The target was a DUF2867 domain-containing protein from Insolitispirillum peregrinum, possibly a single domain of it.

Target sequence: MSQFPSASLLSAEAESYPYHDAFRAGIGDHLPSSQMLIRAFFASFPGWAAALMRLRNAMTRRLGLKSDNPPLFLTTPFEVGQEIGVFRLLAITPHEVIIGQNDRHLDFRLSLHVIPSTTGTDLEVGSLVKPHNRLGWSYLMLVLPFHLLIAATMVRRMARFLHENRDADRVVMLDQKDGSF

The site was mostly helical. One stretch, target residues 46 to 58, presented W48, A51, L52, R54 and L55. Another presented P145, F146, L148, L149, A152, T153, R156 and R157.

The binder was a 69-residue minibinder that met this surface with two helices.

Starting sequence: WSREERLIKGEIAVIIIALALEEYEKTGVLSLEAGAEKAKEEVVDDLKNIYGDGYDIYEMIDEVLDFLQ

This is the structural model for those sequences.
Amino acid sequence: MSQFPSASLLSAEAESYPYHDAFRAGIGDHLPSSQMLIRAFFASFPGWAAALMRLRNAMTRRLGLKSDNPPLFLTTPFEVGQEIGVFRLLAITPHEVIIGQNDRHLDFRLSLHVIPSTTGTDLEVGSLVKPHNRLGWSYLMLVLPFHLLIAATMVRRMARFLHENRDADRVVMLDQKDGSF
Amino acid sequence: WSREERLIKGEIAVIIIALALEEYEKTGVLSLEAGAEKAKEEVVDDLKNIYGDGYDIYEMIDEVLDFLQ
């Protein structure tokens, strides 16, 4: 049936997306909060990946907004509906974040998902892409090697970020639960 | 040359171009050399993490720069 894990919020709609991938990396035994997961995503973008995305945007005449370099260590709570550059936060649950955007040539969805396993905790970054036409398919095939390079890099960098910041995440979660009893 | 080596070099070429255009936006000067220098600063460790230490990514950046010129 779906190639996505059955626990993902995207599992029901994944069937309608022709392109699927997923990249996994271990992050130890910590289960990061969704807020930290979003921070990891935006903090882990390498400059070369941001440059590629700006080149892509210029070639497709999409947004001229320079938002591919978000501030590191964002402290404001992330909320569903926020747009950060080309990314929109579509869903936030305790351990999964859905990011996506619709385009006239293709739609995409990203799942940032933290999954417990027998060997610890895994970060899974999954991608769904739905081209709408032949131009959308051609575009996907053209950028696919770069998408794979970026996705593989991102999962490693995010896993490192989450591991390195696990103590800060723990403190934030405790503060959020410090309301009386 | 291996198929993987050609893939890596193709990826480097597009990265050099993207970085050169980014530097152009800041300086008004379009230079593939500036893009390659930026790539040496930013991309080497990431590519080593993906493809392993068997490639000299620094040397491949210079080789690709020469090819693009």
């Amino acid at each position: 049936m779906s190639q996505f894990p059955s626990a993902s919020l995207l599992s029901a709609e994944a069937e309608s997306y022709p392109y699927h991938d997923a990249f996994r990396a271990g992050i130890g035994d910590h289960l990061p909060s969704s807020q930290m997961l979003i921070r990891a995503f935006f903090a882990s973008f390498p400059g070369w990946a941001a440059a590629l995305m700006r080149l892509r945007n210029a070639m497709t005449r999409r947004l001229g907004l320079k938002s591919d370099n978000p501030p590191l260590f964002l402290t404001t709570p992330f909320e569903v509906g926020q747009e950060i550059g080309v990314f929109r936060l579509l869903a936030i649950t305790p351990h999964e974040v859905i990011i996506g955007q619709n385009d006239r040539h293709l739609d995409f969805r990203l799942s940032l998902h933290v999954i417990p396993s027998t060997t610890g905790t895994d970060l899974e970054v999954g991608s769904l892409v739905k081209p709408h036409n032949r131009l959308g398919w051609s575009y996907l095939m053209l950028v696919l090697p770069f998408h794979l390079l970026i996705a593989a890099t991102m999962v490693r960098r995010m896993a490192r970020f989450l591991h390195e910041n696990r103590d800060a995440d723990r403190v934030v979660m405790l503060d959020q639960k410090d309301g009386s009893f | 040359w291996s198929r993987e080596e050609r893939l890596i070099k193709g990826e480097i070429a597009v990265i050099i171009i993207a970085l050169a255009l980014e530097e152009y936006e800041k300086t008004g000067v379009l230079s593939l050399e500036a893009g390659a220098e930026k790539a040496k600063e930013e991309v080497v460790d990431d590519l080593k993490n993906i493809y392993g230490d068997g490639y000299d990514i620094y040397e491949m950046i210079d080789e690709v720069l020469d090819f693009l010129q």

All structures and binding effects described here were computed, and none should be taken as an experimental finding.

Round 1 substituted E11Q in the binder's first helix, and binding was expected to increase relative to the start. Glutamate had lain against target F146 and L149. Glutamine kept those contacts and added a hydrogen bond to the target backbone at P145. Its neutral amide, which can donate a hydrogen bond, probably suited this nonpolar patch better than a carboxylate. The variant became the current lead.

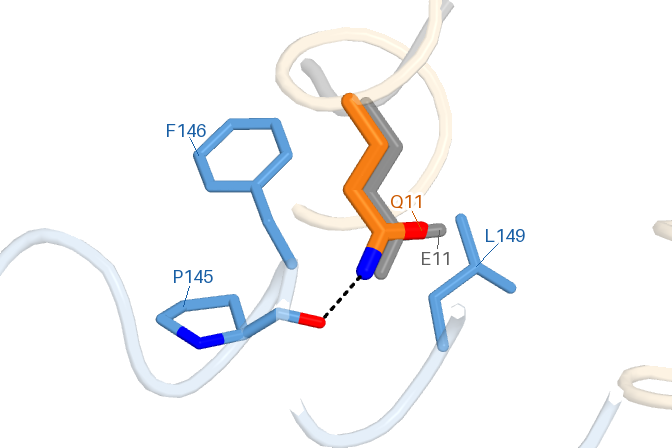
E11Q beside target P145, F146 and L149, with the old side chain gray, the new one orange and target residues blue. In every panel, a dashed line is a polar contact in that particular model; the discussion ignores those that don't recur across predictions.

Round 2 tried L21Y, also in the first helix, and gave a stronger predicted binder than the current lead. Leucine had only grazed target L55, whereas tyrosine rested on both L55 and A58. The larger ring plausibly covered nonpolar surface beyond leucine's reach. Y21 was carried forward.

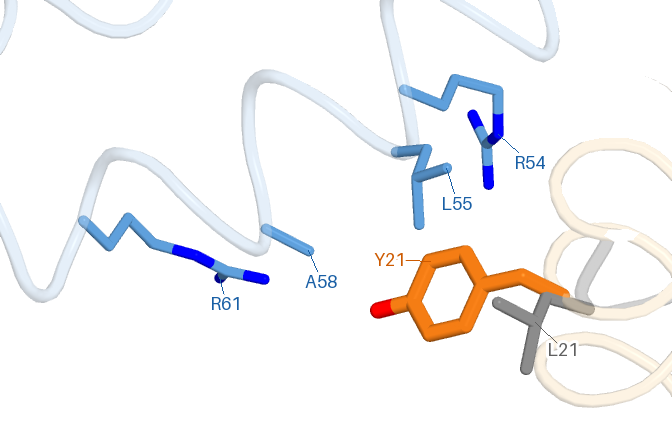
L21Y with target R54, L55, A58 and R61.

In round 3, A18S, E22R and E42S together sharply reduced modelled binding. Binder S18 kept alanine's contacts with target A51, L52 and L55, but brought a hydroxyl among them. Binder R22 hydrogen-bonded to the target backbone at G47, while placing a positive charge near target R54. Binder S42 lost glutamate's hydrogen bond to the backbone of target W48. Any of these could have contributed, and none was kept.

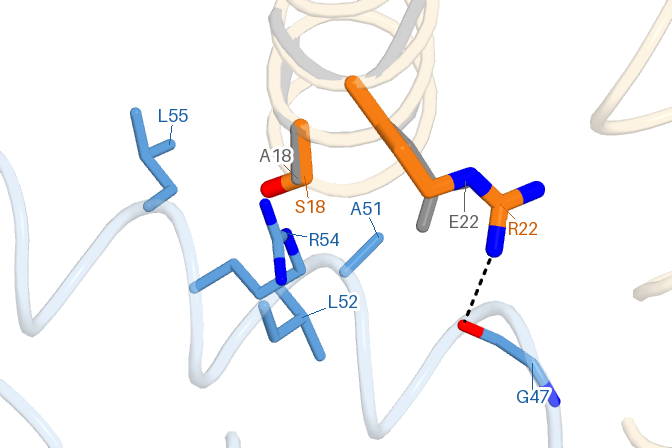
A18S and E22R with target G47, A51, L52, R54 and L55.

Round 4 combined E25Y, V43W and I50L, and predicted affinity fell steeply. In the current lead, E25 formed a salt bridge with target R54, V43 touched target W48, and I50 lay on target L149 and A152. The variant could not be placed reliably, so its contacts were unknown. Losing a charge pair or crowding W48 were possible causes, and the set was dropped.

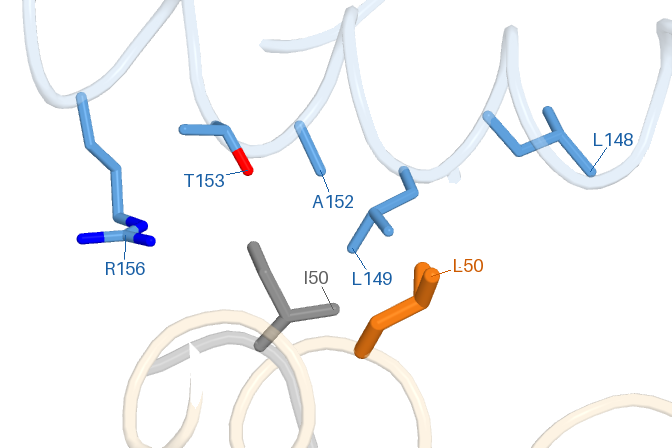
I50L with target L148, L149, A152, T153 and R156.

In round 5, variant N49Y behaved in the predictions much like the current lead. Tyrosine leaned on target R156 from the second helix just as asparagine had, so the ring found no new partner. N49 stayed.

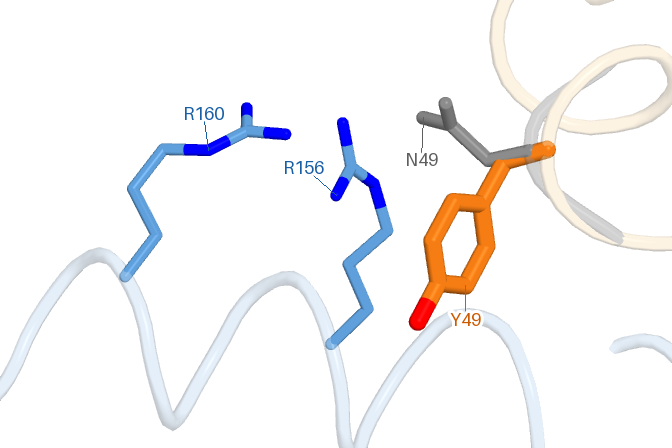
N49Y with target R156 and R160.

With N49D in round 6, binding was expected to stay about level. Aspartate traded the contact with target R156 for a salt bridge to target R160, while binder I50 picked up R156. Exposed salt bridges often gain little over contact with water, which may explain the indifference. The current lead was unchanged.

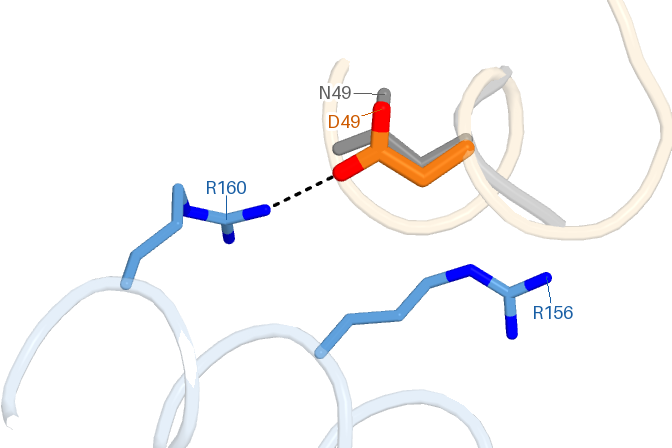
N49D with target R156 and R160.

The A18P variant of round 7 was a far weaker predicted binder. Alanine had nestled against target A51, L52 and L55, and with proline no dependable bound arrangement emerged. Proline lacks the backbone NH that a helix needs, so it probably distorted the first helix where it met the target. A18 was retained.

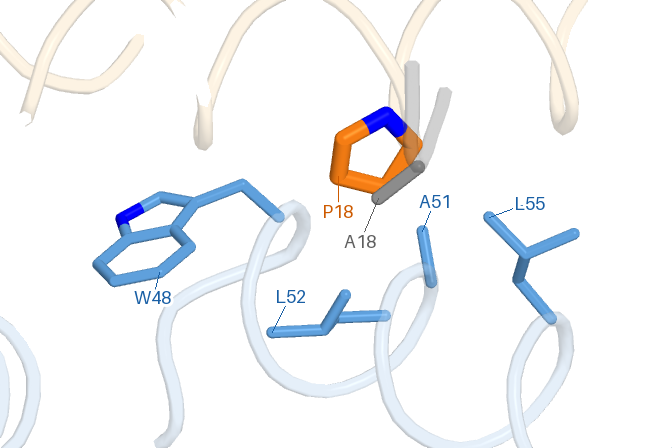
A18P with target W48, A51, L52 and L55.

In round 8, E22K reduced computed binding. Glutamate had only brushed target A51 and R54, and lysine settled against A51. Contacts alone did not explain the decline, but reversing the charge near R54 probably replaced attraction with repulsion. E22 stayed.

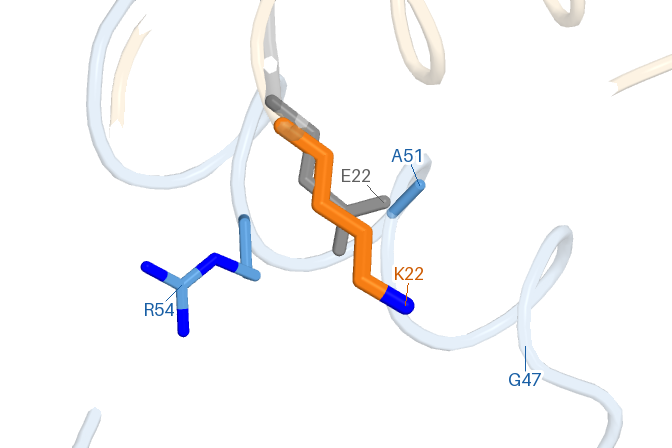
E22K with target G47, A51 and R54.

As a result of Q11R in round 9, predicted affinity decreased. Arginine lay against target P145 and F146 but gave up glutamine's backbone hydrogen bond and its contact with target L149, which binder Y51 now touched. A charge of either sign seemed less suited to this patch than a neutral side chain. Q11 remained.

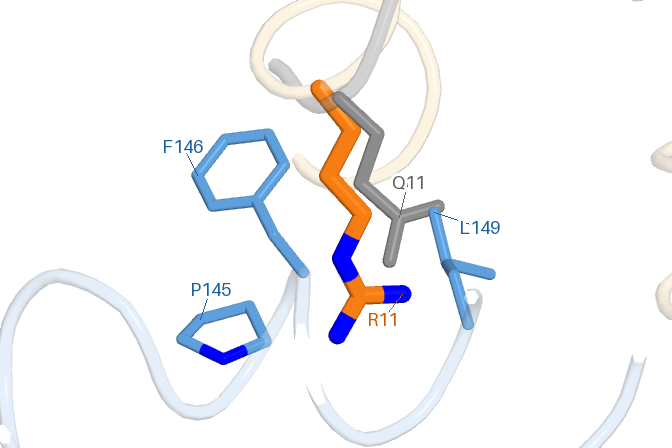
Q11R with target P145, F146 and L149.

Round 10 joined I15F, E25V and D46N, and the variant behaved as a badly compromised binder in the predictions, with no trustworthy placement on the target. Binder I15 had fitted against target W48 and L52, and binder E25 had paired with target R54. Binder D46 had hydrogen-bonded to target W48, touched T153 and formed a salt bridge with R157. The variant added bulk and removed acidic partners for those arginines, but these effects could not be separated. It was discarded.

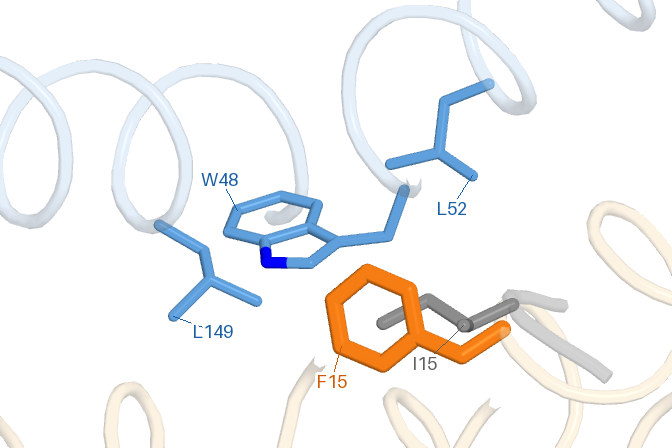
I15F with target W48, L52 and L149.

Round 11 tried I50F in the second helix, and binding was expected to rise above that of the current lead. Phenylalanine preserved isoleucine's contacts with target L149 and A152 and extended to L148. As at binder position 21, a ring appeared to help by covering more nonpolar surface. F50 was carried forward.

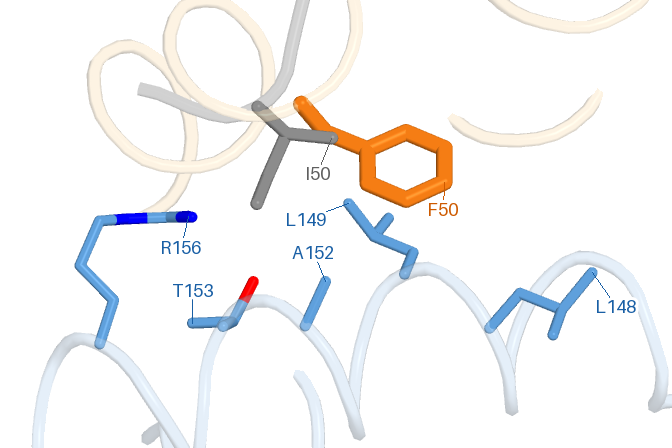
I50F with target L148, L149, A152, T153 and R156.

Round 12 combined W1P, Q11M and E42Q, yielding a stronger predicted binder. Binder position 1, in a loop, made no lasting target contact before or after. Methionine gave up glutamine's hydrogen bond but spread over target P145, F146 and L149, and binder I15 now reached F146 too. Binder Q42 kept the hydrogen bond to the backbone of target W48 and also packed against that residue, while binder D46 lost its packing there. Better nonpolar coverage was a plausible cause, though no single substitution could be credited. All three entered the current lead.

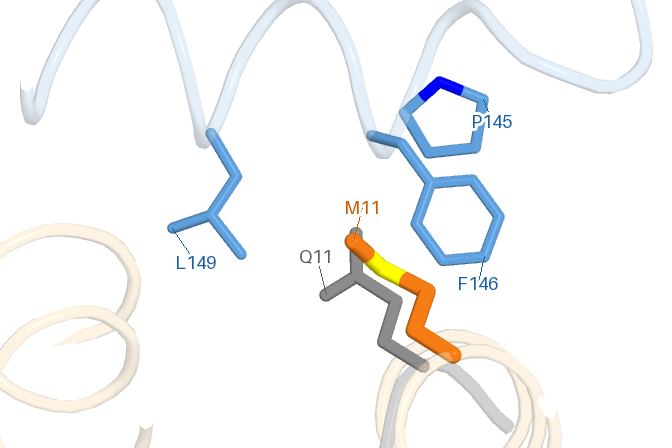
Q11M with target P145, F146 and L149.

In round 13, Q42N did not appreciably alter modelled binding. The shorter asparagine lost the backbone hydrogen bond to target W48 and only skimmed W48 and R157. The contacts did not explain the level outcome, which suggested that this bond was dispensable here. Q42 stayed.

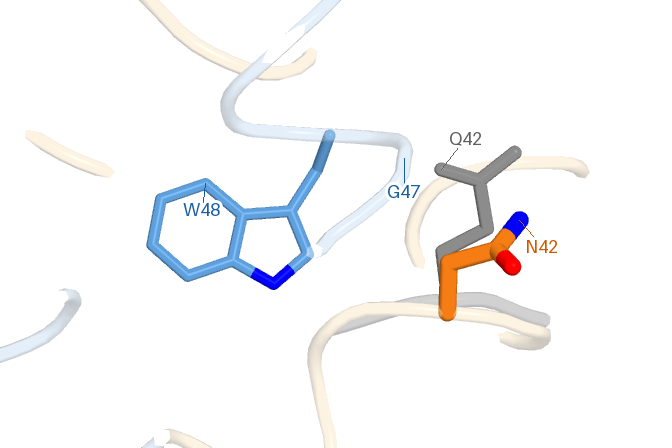
Q42N with target G47 and W48.

Following M11E in round 14, predicted affinity decreased. Glutamate kept only target F146, losing P145 and L149, and binder I15 also lost F146. This again suggested that the patch preferred an uncharged partner, although it did not rank methionine against glutamine. M11 was kept.

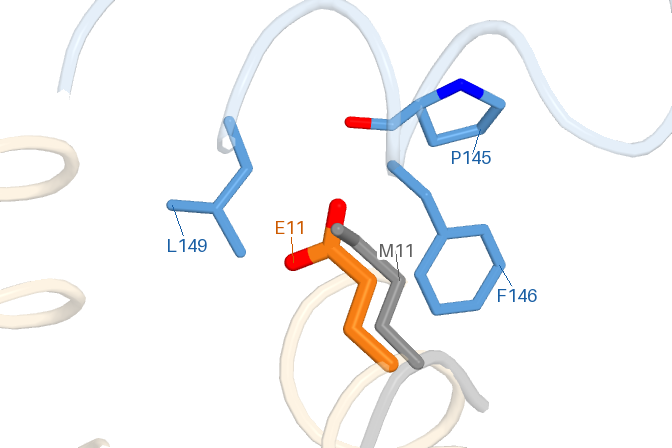
M11E with target P145, F146 and L149.

In round 15, variant E22D was computed to bind about as well as the current lead. By now binder E22 touched target A51 and formed a salt bridge with R54. Aspartate did both, although binder E25 lost its own bridge to R54. Taken with E22K, this suggested that charge mattered more than length here. E22 remained.

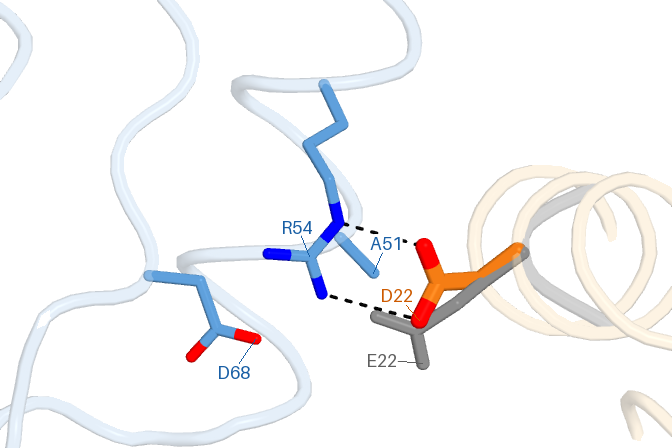
E22D with target A51 and R54 and residue D68.

The best design overall came from round 12. It differed from the start by W1P, E11M, L21Y, E42Q and I50F, and was predicted to bind far better, with a confidently modelled interface.

Final sequence: PSREERLIKGMIAVIIIALAYEEYEKTGVLSLEAGAEKAKEQVVDDLKNFYGDGYDIYEMIDEVLDFLQ

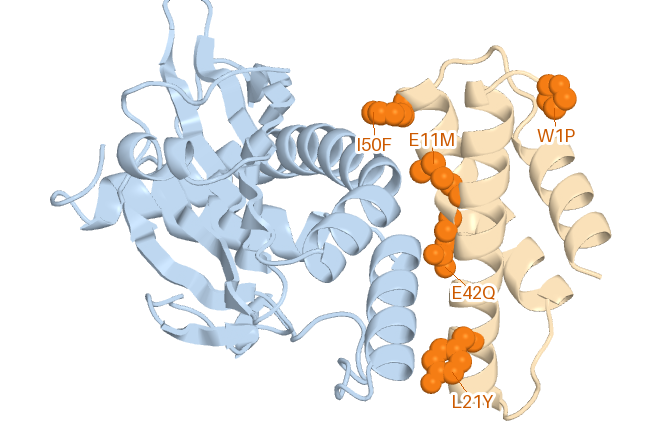
The final complex, with the target pale blue, the binder pale orange and side chains that differ from the start as orange spheres.

For this target, the predictions favored broad nonpolar coverage with acidic residues facing the nearby arginines. Binder position 11 did best uncharged, as glutamine or methionine, against target P145, F146 and L149. Aromatic rings were favored at binder position 21, over target L55 and A58, and at 50, over target L148, L149 and A152. Binder I15, A18, L19 and V43 covered the target surface around W48, A51 and L52, though of these only A18 was varied alone.

Binder position 22 suited either acid opposite target R54. Binder E25 and D46, paired with target R54 and R157, seemed prudent to keep, but were changed only in combinations. Binder position 42 accepted either amide, and 49 tolerated varied chemistry. The predictions argued against a charge at binder position 11, a positive side chain at 22 and a proline within the helix at 18.